The surface this nanobody covers is a patch of strands and loops, partly hydrophobic and partly acidic, on a bacterial DUF3224 domain-containing protein. All structures and effects described here come from computational predictions, not measurements.

Target sequence: MLGEKKGEMAGTTANKILPAENGSPKIETTAAGAGTLLGVEGMFQATYWARVNADGTVYGECPESGVFMTAEGIATFRANGAGAFTEDGGAKFRGTAYFSAAAPSLAGLNGMCLVYEWDVDGEGNATWDLWEWK

Starting nanobody: QVQLVEYGGGSVQAGGYLRLSCVASGSTDNINIMGWYRQAPGKERELVASITYFMVTKYADSVKGRFTISRDNAKNTVYLQMNSLKPEDTAVYYCAAKLFGGKDFDYWGQGTQVTVSS

Structure prediction before any mutation:
């Protein structure tokens, strides 16, 4: 059951083409931006990769290389998702994210399964929306 | 600094076929989208087809089912196979490229004439 919205962020992305895996294209993306998580304002940074599988499907991971930074401390995160690249040069990913929060105001994230929508337009602008999966 | 050179234009009778190619040179490792635009006399330049680095294609409605775009990332080359050509396909065809993160197609070739006679 999809629960309440817990996060809402916007930012920008930059891409780096990685060596292909068995002929399958792979890309690394860095992302940075700002927004709210559990109602707390902060900034995020992440490095993730994505690949095109042999059947044309797209998979990506942020392997514990994400951080949400607030005045009170940080939360690190990992994520994965299924995605697609778009005709206009952007990307869409849908998946799950998990946070490990050191900041007291974000402690509610610990143990929470979040589902997200990550949408990047052709200019590299992105939005990240997160909901709790209850 | 991307340079685009088109090949394969020419004259053909209606119902015929042509294959265009466009070779990119220079700083080509940042090219996301390559594509073909066309411009007939007195008309605005219009998208014909485009293809991303990840092989996602887009076609103008007027060419769907007749034209096929493809791309060889190793050769930095985009191709347009034009089948079942009609007189209304007569135009100058331009290769274009858009970088990752770009707003628009920033690089253009000089154009190649395609003429389809009835």
């Amino acid at each position: 059951m999809l629960g309440e919205k817990k996060g809402e962020m916007a930012g920008t992305t930059a891409n780096k083409i990685l060596p292909a895996e068995n002929g399958s294209p792979k890309i690394e993306t860095t992302a940075a931006g700002a927004g709210t998580l559990l109602g707390v304002e902060g900034m995020f940074q992440a490095t993730y990769w994505a690949r095109v599988n042999a059947d044309g499907t797209v998979y990506g991971e942020c392997p514990e290389s994400g951080v949400f930074m607030t005045a009170e401390g940080i939360a690190t995160f990992r994520a994965n998702g299924a995605g697609a690249f778009t005709e206009d040069g952007g990307a869409k990913f849908r998946g799950t994210a998990y946070f490990s929060a050191a900041a007291p105001s974000l402690a509610g994230l610990n143990g929470m399964c979040l589902v997200y929508e990550w949408d990047v337009d052709g200019e590299g602008n992105a939005t990240w929306d997160l909901w709790e999966w209850k | 600094q991307v340079q685009l050179v088109e090949y394969g234009g020419g004259s053909v009778q209606a119902g015929g076929y042509l294959r265009l190619s466009c070779v990119a040179s220079g700083s080509t490792d940042n090219i996301n989208i390559m594509g073909w635009y066309r411009q007939a006399p007195g008309k605005e330049r219009e998208l014909v087809a485009s293809i991303t680095y990840f092989m996602v294609t887009k076609y103008a409605d007027s060419v769907k089912g007749r034209f096929t775009i493809s791309r060889d990332n190793a050769k930095n080359t985009v191709y347009l196979q034009m089948n079942s050509l009609k007189p209304e396909d007569t135009a100058v065809y331009y290769c274009a490229a858009k970088l990752f993160g770009g707003k628009d197609f920033d690089y253009w070739g000089q154009g190649t004439q395609v003429t389809v006679s009835s």

Numbering runs sequentially along each chain, not by an antibody scheme. Every mutation is in the binder, and each mutant is compared with the parent sequence, the best design up to that point.

T52N changes a CDR2 threonine that grazes target Thr86 and Glu87: keep or toss? Toss; predicted binding worsens sharply. The mutant finds no reliable pose, and such light contacts do not explain why.

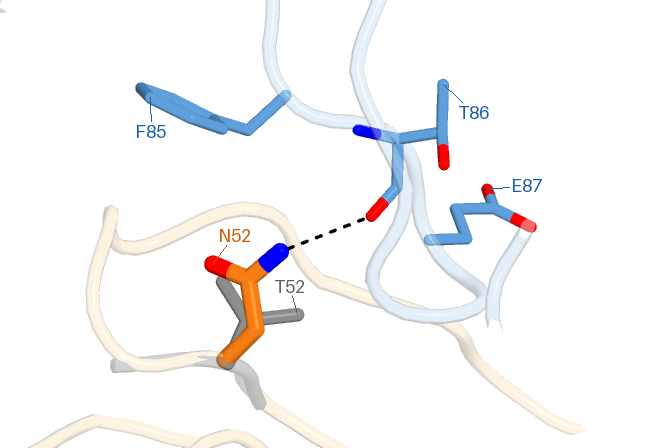
T52N near target Phe85, Thr86 and Glu87, with the old side chain gray, the new one orange and the target's residues blue. Here and below, any dashes link polar atoms that lie close in one sampled model; the text follows the consensus of the predictions, so the two can differ.

Does the target get a stronger partner from T57I and G101E, where CDR2's Thr57 brushes target Glu87 and CDR3's Gly101 brushes Gly122 and Glu123? Yes, a stronger one is predicted, and both mutations stay. Ile57 remains peripheral, while Glu101 meets target Ala14, Asn15 and Glu123 and hydrogen-bonds to Asn15's backbone and side chain. Those bonds may be the reason, but neither mutation is tried alone.

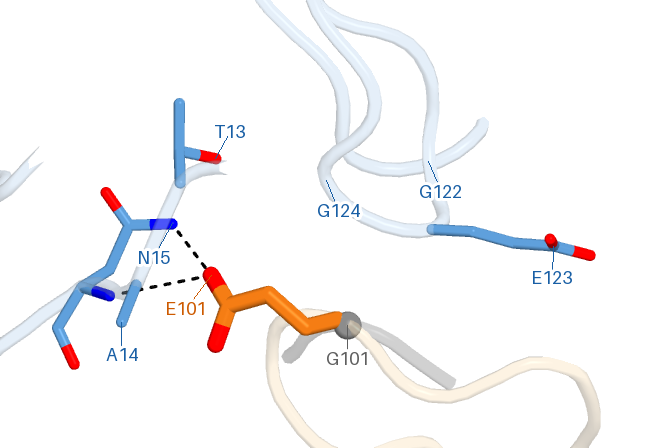
G101E beside target Ala14, Asn15 and Glu123.

What is the net effect of F54W and V56A in CDR2, where Phe54 rests against target Pro25, Ile27, Val52 and Phe85, and Val56 against Phe85, Thr86 and Glu87? A large predicted loss, with no dependable pose. Tryptophan may crowd the hydrophobic patch, or alanine may leave a gap.

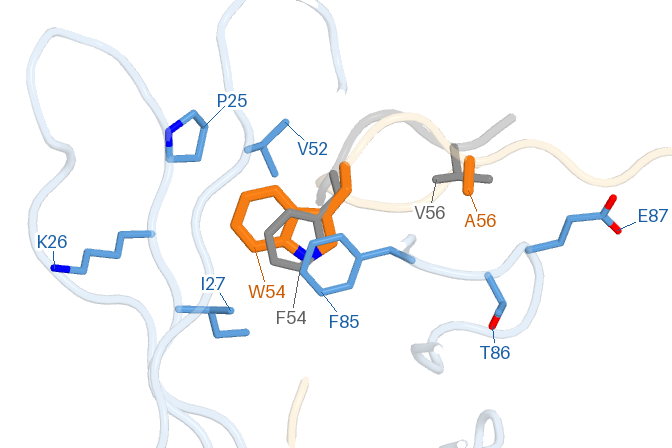
F54W and V56A with target Pro25, Ile27, Val52 and Phe85.

How does the T52V and V56T mutant bind, given that Thr52 now leans on target Glu87 and Val56 on Phe85 through Glu87? Far more weakly, by prediction, and its placement is uncertain. The shapes hardly change, so moving a hydroxyl from position 52 to 56 may mismatch polarity at either site.

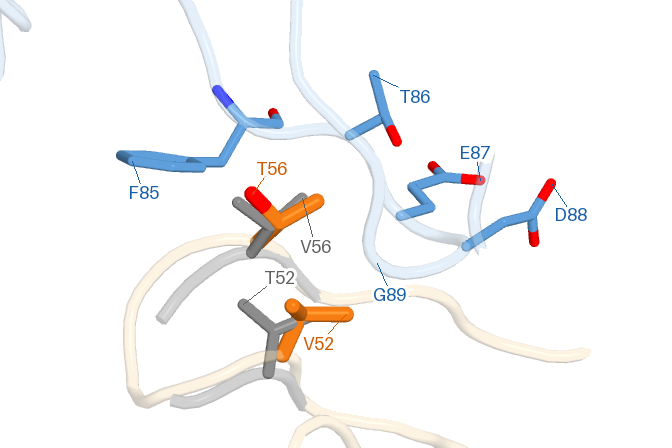
T52V and V56T overlaid on the parent's pose, near target Phe85, Thr86 and Glu87.

F54T removes the ring lying against target Pro25, Ile27, Val52 and Phe85: keep or toss? Keep; predicted binding improves. The pose shifts, and Thr54 touches only target Val52. Binder Asn30 reaches Ile17, Tyr53 trades Ile17 for Val52, and Phe100 gains a backbone hydrogen bond to Asn15, although Val56 leaves Phe85 and Thr86. The smaller residue seems to let the other loops settle in.

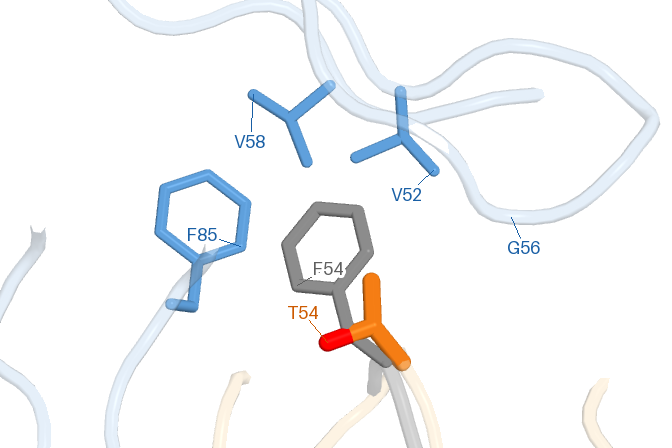
F54T near target Val52 and Phe85, with the old binder laid onto the new pose.

Would N30F, replacing the CDR1 asparagine against target Ile17, make a stronger partner? No, a much weaker one is predicted. Phe30 lies against target Ala20 and Pro25 instead, and binder Lys98 gains a hydrogen bond to Gly122's backbone. The ring may be too bulky for the spot beside Ile17.

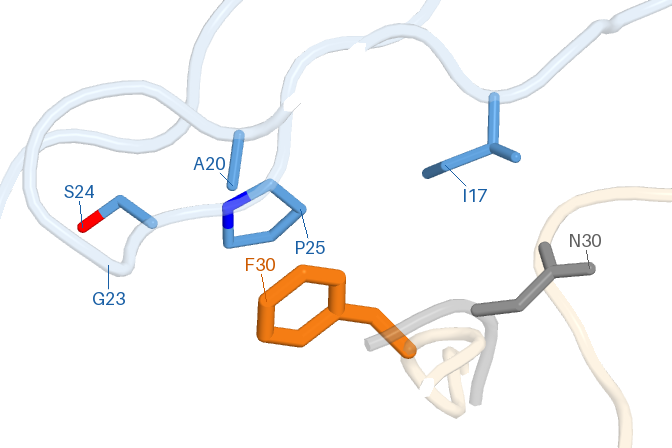
N30F among target Ile17, Ala20 and Pro25.

What is the net effect of F100L, where CDR3's Phe100 covers target Pro25, Ile27 and Phe85 and bonds through its backbone to Asn15? A net loss in predicted binding. The pose moves, Leu100 sits against target Asn15 and Ile17, and binder Lys98 loses its hydrogen bond to Asp88's backbone. Leucine probably cannot fill the space the ring occupies.

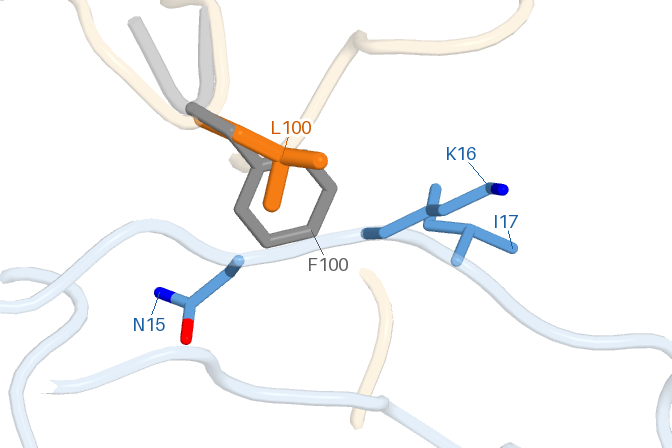
F100L near target Asn15 and Ile17, with the old binder laid onto the new pose.

How does Y53S bind, without the CDR2 tyrosine that contacts target Pro25 and Val52? Far more weakly in the model, which cannot place it with confidence. Serine is likely too small and polar to cover those hydrophobic residues.

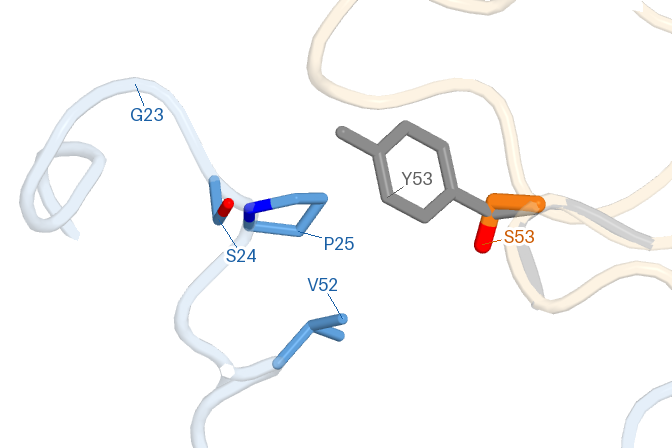
Y53S overlaid on the parent's pose, near target Pro25 and Val52.

N30I and K103N replace the asparagine against target Ile17 and a CDR3 lysine against Glu123: keep or toss? Toss; predicted binding falls steeply. Ile30 touches target Ile17 and Pro25, and Asn103 hydrogen-bonds to Glu123's backbone, but binder Thr54 loses Val52 and Phe100 exchanges Pro25 for Ile17. Either the disturbed packing or the loss of a positive charge beside Glu123 could be responsible.

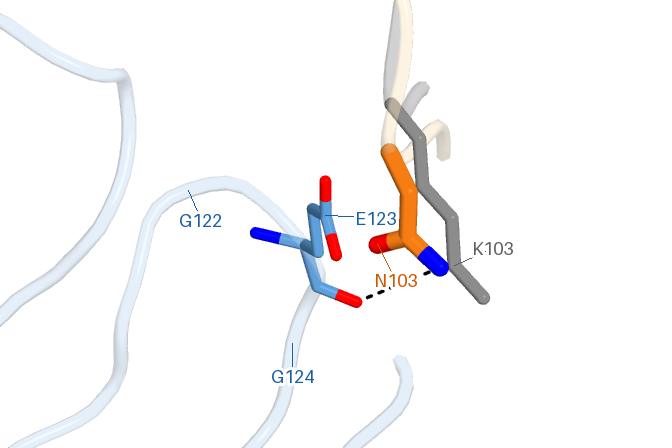
K103N beside target Gly122, Glu123 and Gly124.

Does T52N, at the threonine skimming target Thr86 and Glu87, give the present parent a stronger hold? Yes, by prediction, and it is carried forward. Asn52 hydrogen-bonds to the backbone of target Phe85 and Thr86. The same mutation fares badly in the starting design, so the intervening changes, perhaps the pose shift with F54T, apparently bring its amide into register.

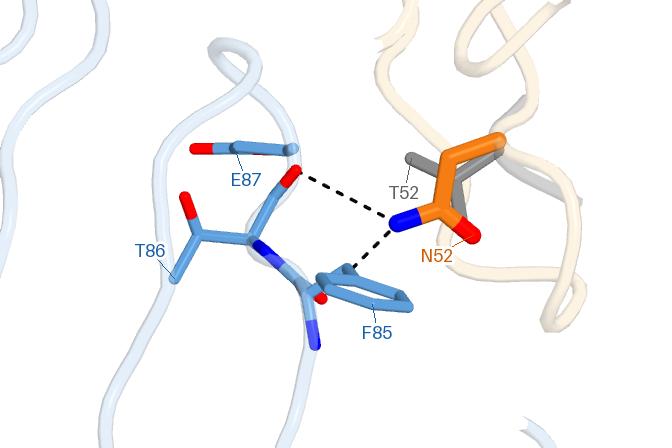
T52N alongside target Phe85, Thr86 and Glu87.

What is the net effect of Y53R with F100L, replacing the ring on target Pro25 and Val52 and the ring on Pro25, Ile27 and Phe85? A heavy predicted loss, and no trustworthy pose. Removing both aromatics probably leaves the hydrophobic patch poorly covered.

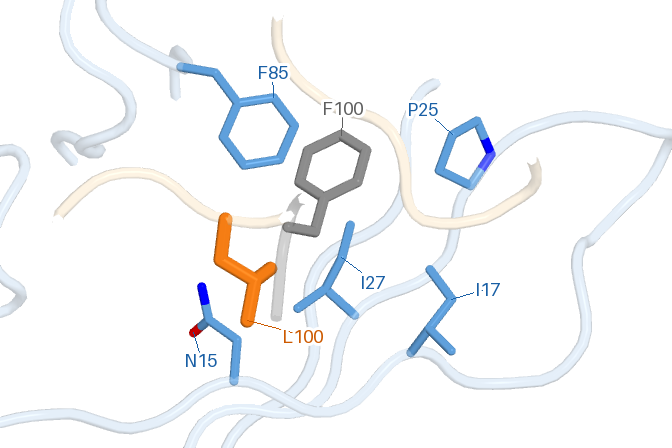
F100L overlaid on the parent's pose, near target Pro25, Ile27 and Phe85.

How does the N30E and F100M mutant bind, with Asn30 gone from target Ile17 and Phe100 from Pro25, Ile27 and Phe85? Far more weakly, the model suggests, with no settled position. A charge beside Ile17 may be unwelcome, and flexible methionine may substitute poorly for a flat ring, but the two effects cannot be separated.

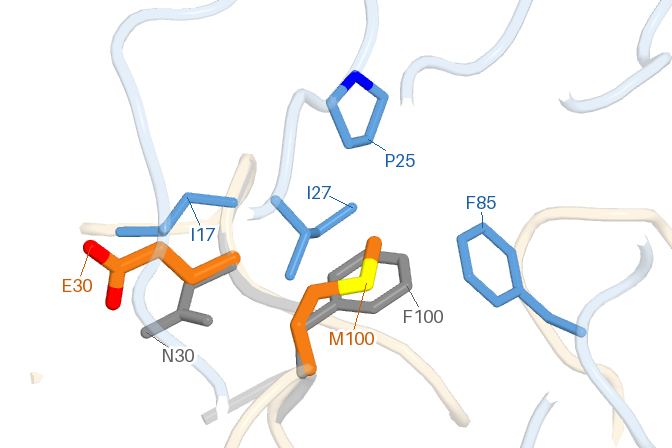
N30E and F100M overlaid on the parent's pose, near target Ile17, Pro25, Ile27 and Phe85.

N52D alters the asparagine bonded to the backbone of target Phe85 and Thr86: keep or toss? Toss; predicted binding drops greatly, and the pose becomes uncertain. Aspartate has a similar shape, but its side chain cannot donate a hydrogen bond and would put a negative charge near target Glu87.

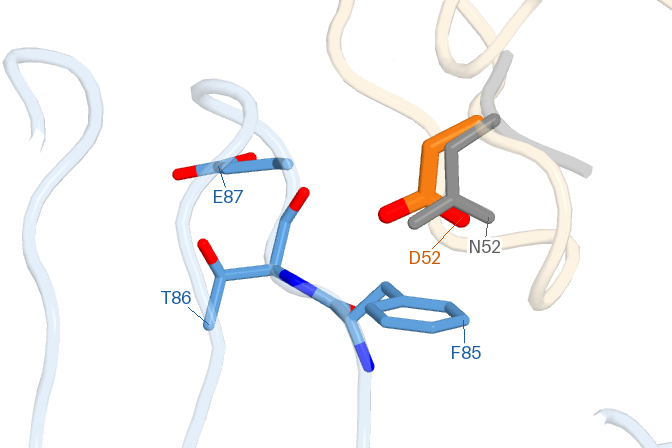
N52D overlaid on the parent's pose, near target Phe85, Thr86 and Glu87.

Does Y53R alone, at the tyrosine against target Pro25 and Val52, make a stronger partner? No, a weaker one is expected. Arg53 still reaches both, but binder Phe100 loses touch with Pro25. Arginine's long chain seems to replace some of the ring's packing, which serine could not.

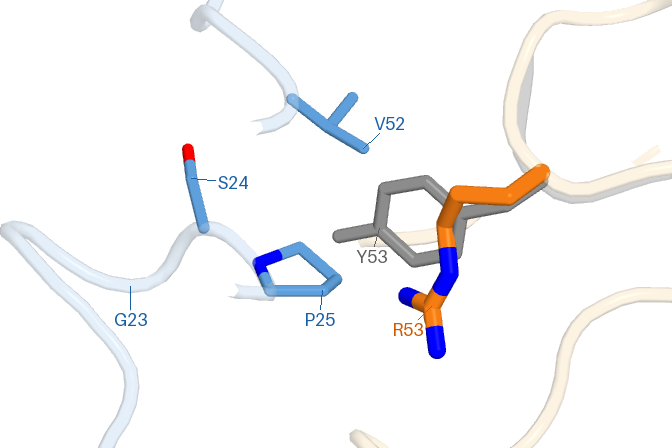
Y53R beside target Pro25 and Val52.

What is the net effect of F100A, which trims the side chain covering target Pro25, Ile27 and Phe85 to a methyl group? A large loss in predicted binding, without a credible pose. Alanine retains the backbone that bonds to target Asn15, so the missing ring is the likely cause.

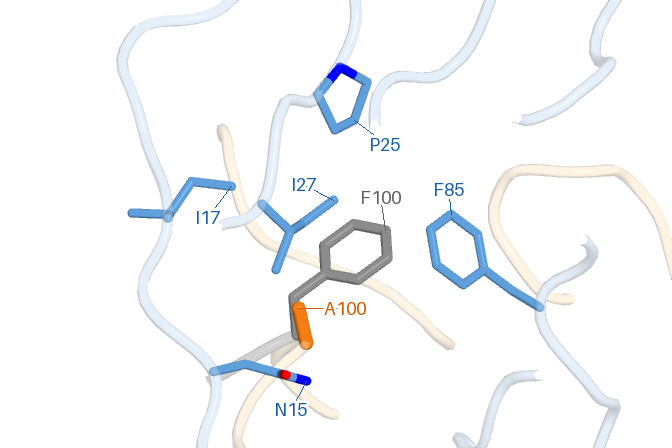
F100A overlaid on the parent's pose, near target Pro25, Ile27 and Phe85.

How does D29W bind, given that CDR1's Asp29 only skirts target Ile17, Ala20 and Pro25? Much more weakly, according to the prediction. Trp29 presses against target Ile17 and Ala20, and binder Phe100 also gains Ile17. These added contacts do not account for the loss.

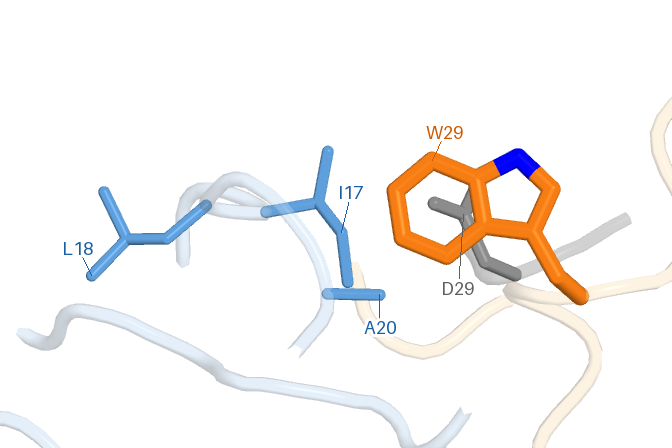
D29W near target Ile17, Leu18 and Ala20.

N52L swaps out the amide bonded to the backbone of target Phe85 and Thr86: keep or toss? Toss; predicted binding is far worse, with no clear pose. Leucine is similar in size, but its side chain cannot hydrogen-bond, which fits the view that this site needs the amide.

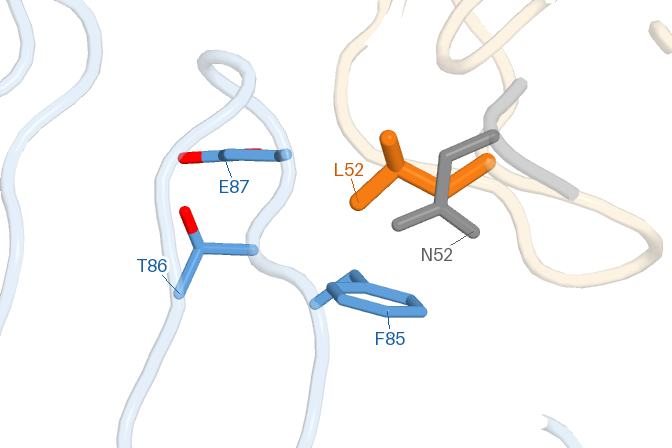
N52L overlaid on the parent's pose, near target Phe85, Thr86 and Glu87.

The best design overall carries T52N, F54T, T57I and G101E. It is predicted to bind far better than the starting nanobody, although its modelled interface is only moderately certain.

Final nanobody: QVQLVEYGGGSVQAGGYLRLSCVASGSTDNINIMGWYRQAPGKERELVASINYTMVIKYADSVKGRFTISRDNAKNTVYLQMNSLKPEDTAVYYCAAKLFEGKDFDYWGQGTQVTVSS

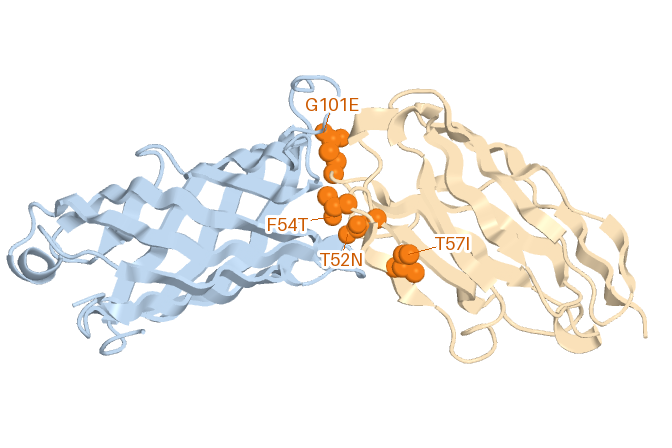
The final complex, with the target pale blue, the binder pale orange and the side chains that differ from the start as orange spheres.

For this target, the predictions favor two aromatic rings on the hydrophobic patch: binder Phe100 over target Pro25, Ile27 and Phe85, and Tyr53 over Pro25 and Val52. Beside them, position 54 does better as a small threonine than as phenylalanine.

Hydrogen bonds to the target's backbone surround this core. Binder Asn52 bonds to Phe85 and Thr86, Lys98 to Asp88, and Glu101, which finally lies along Lys16 and Ile17, to Ile17. The asparagine's advantage appears only after the other retained mutations are in place. Binder Val56 and Lys58 meet target Glu87, Ile33 meets Asp88, and Lys103 meets Glu123, though none of these is tested alone.

The predictions disfavor giving up either ring, putting an acidic or hydrophobic side chain at position 52, and adding large aromatics at 29 or 30, even where they make new contacts.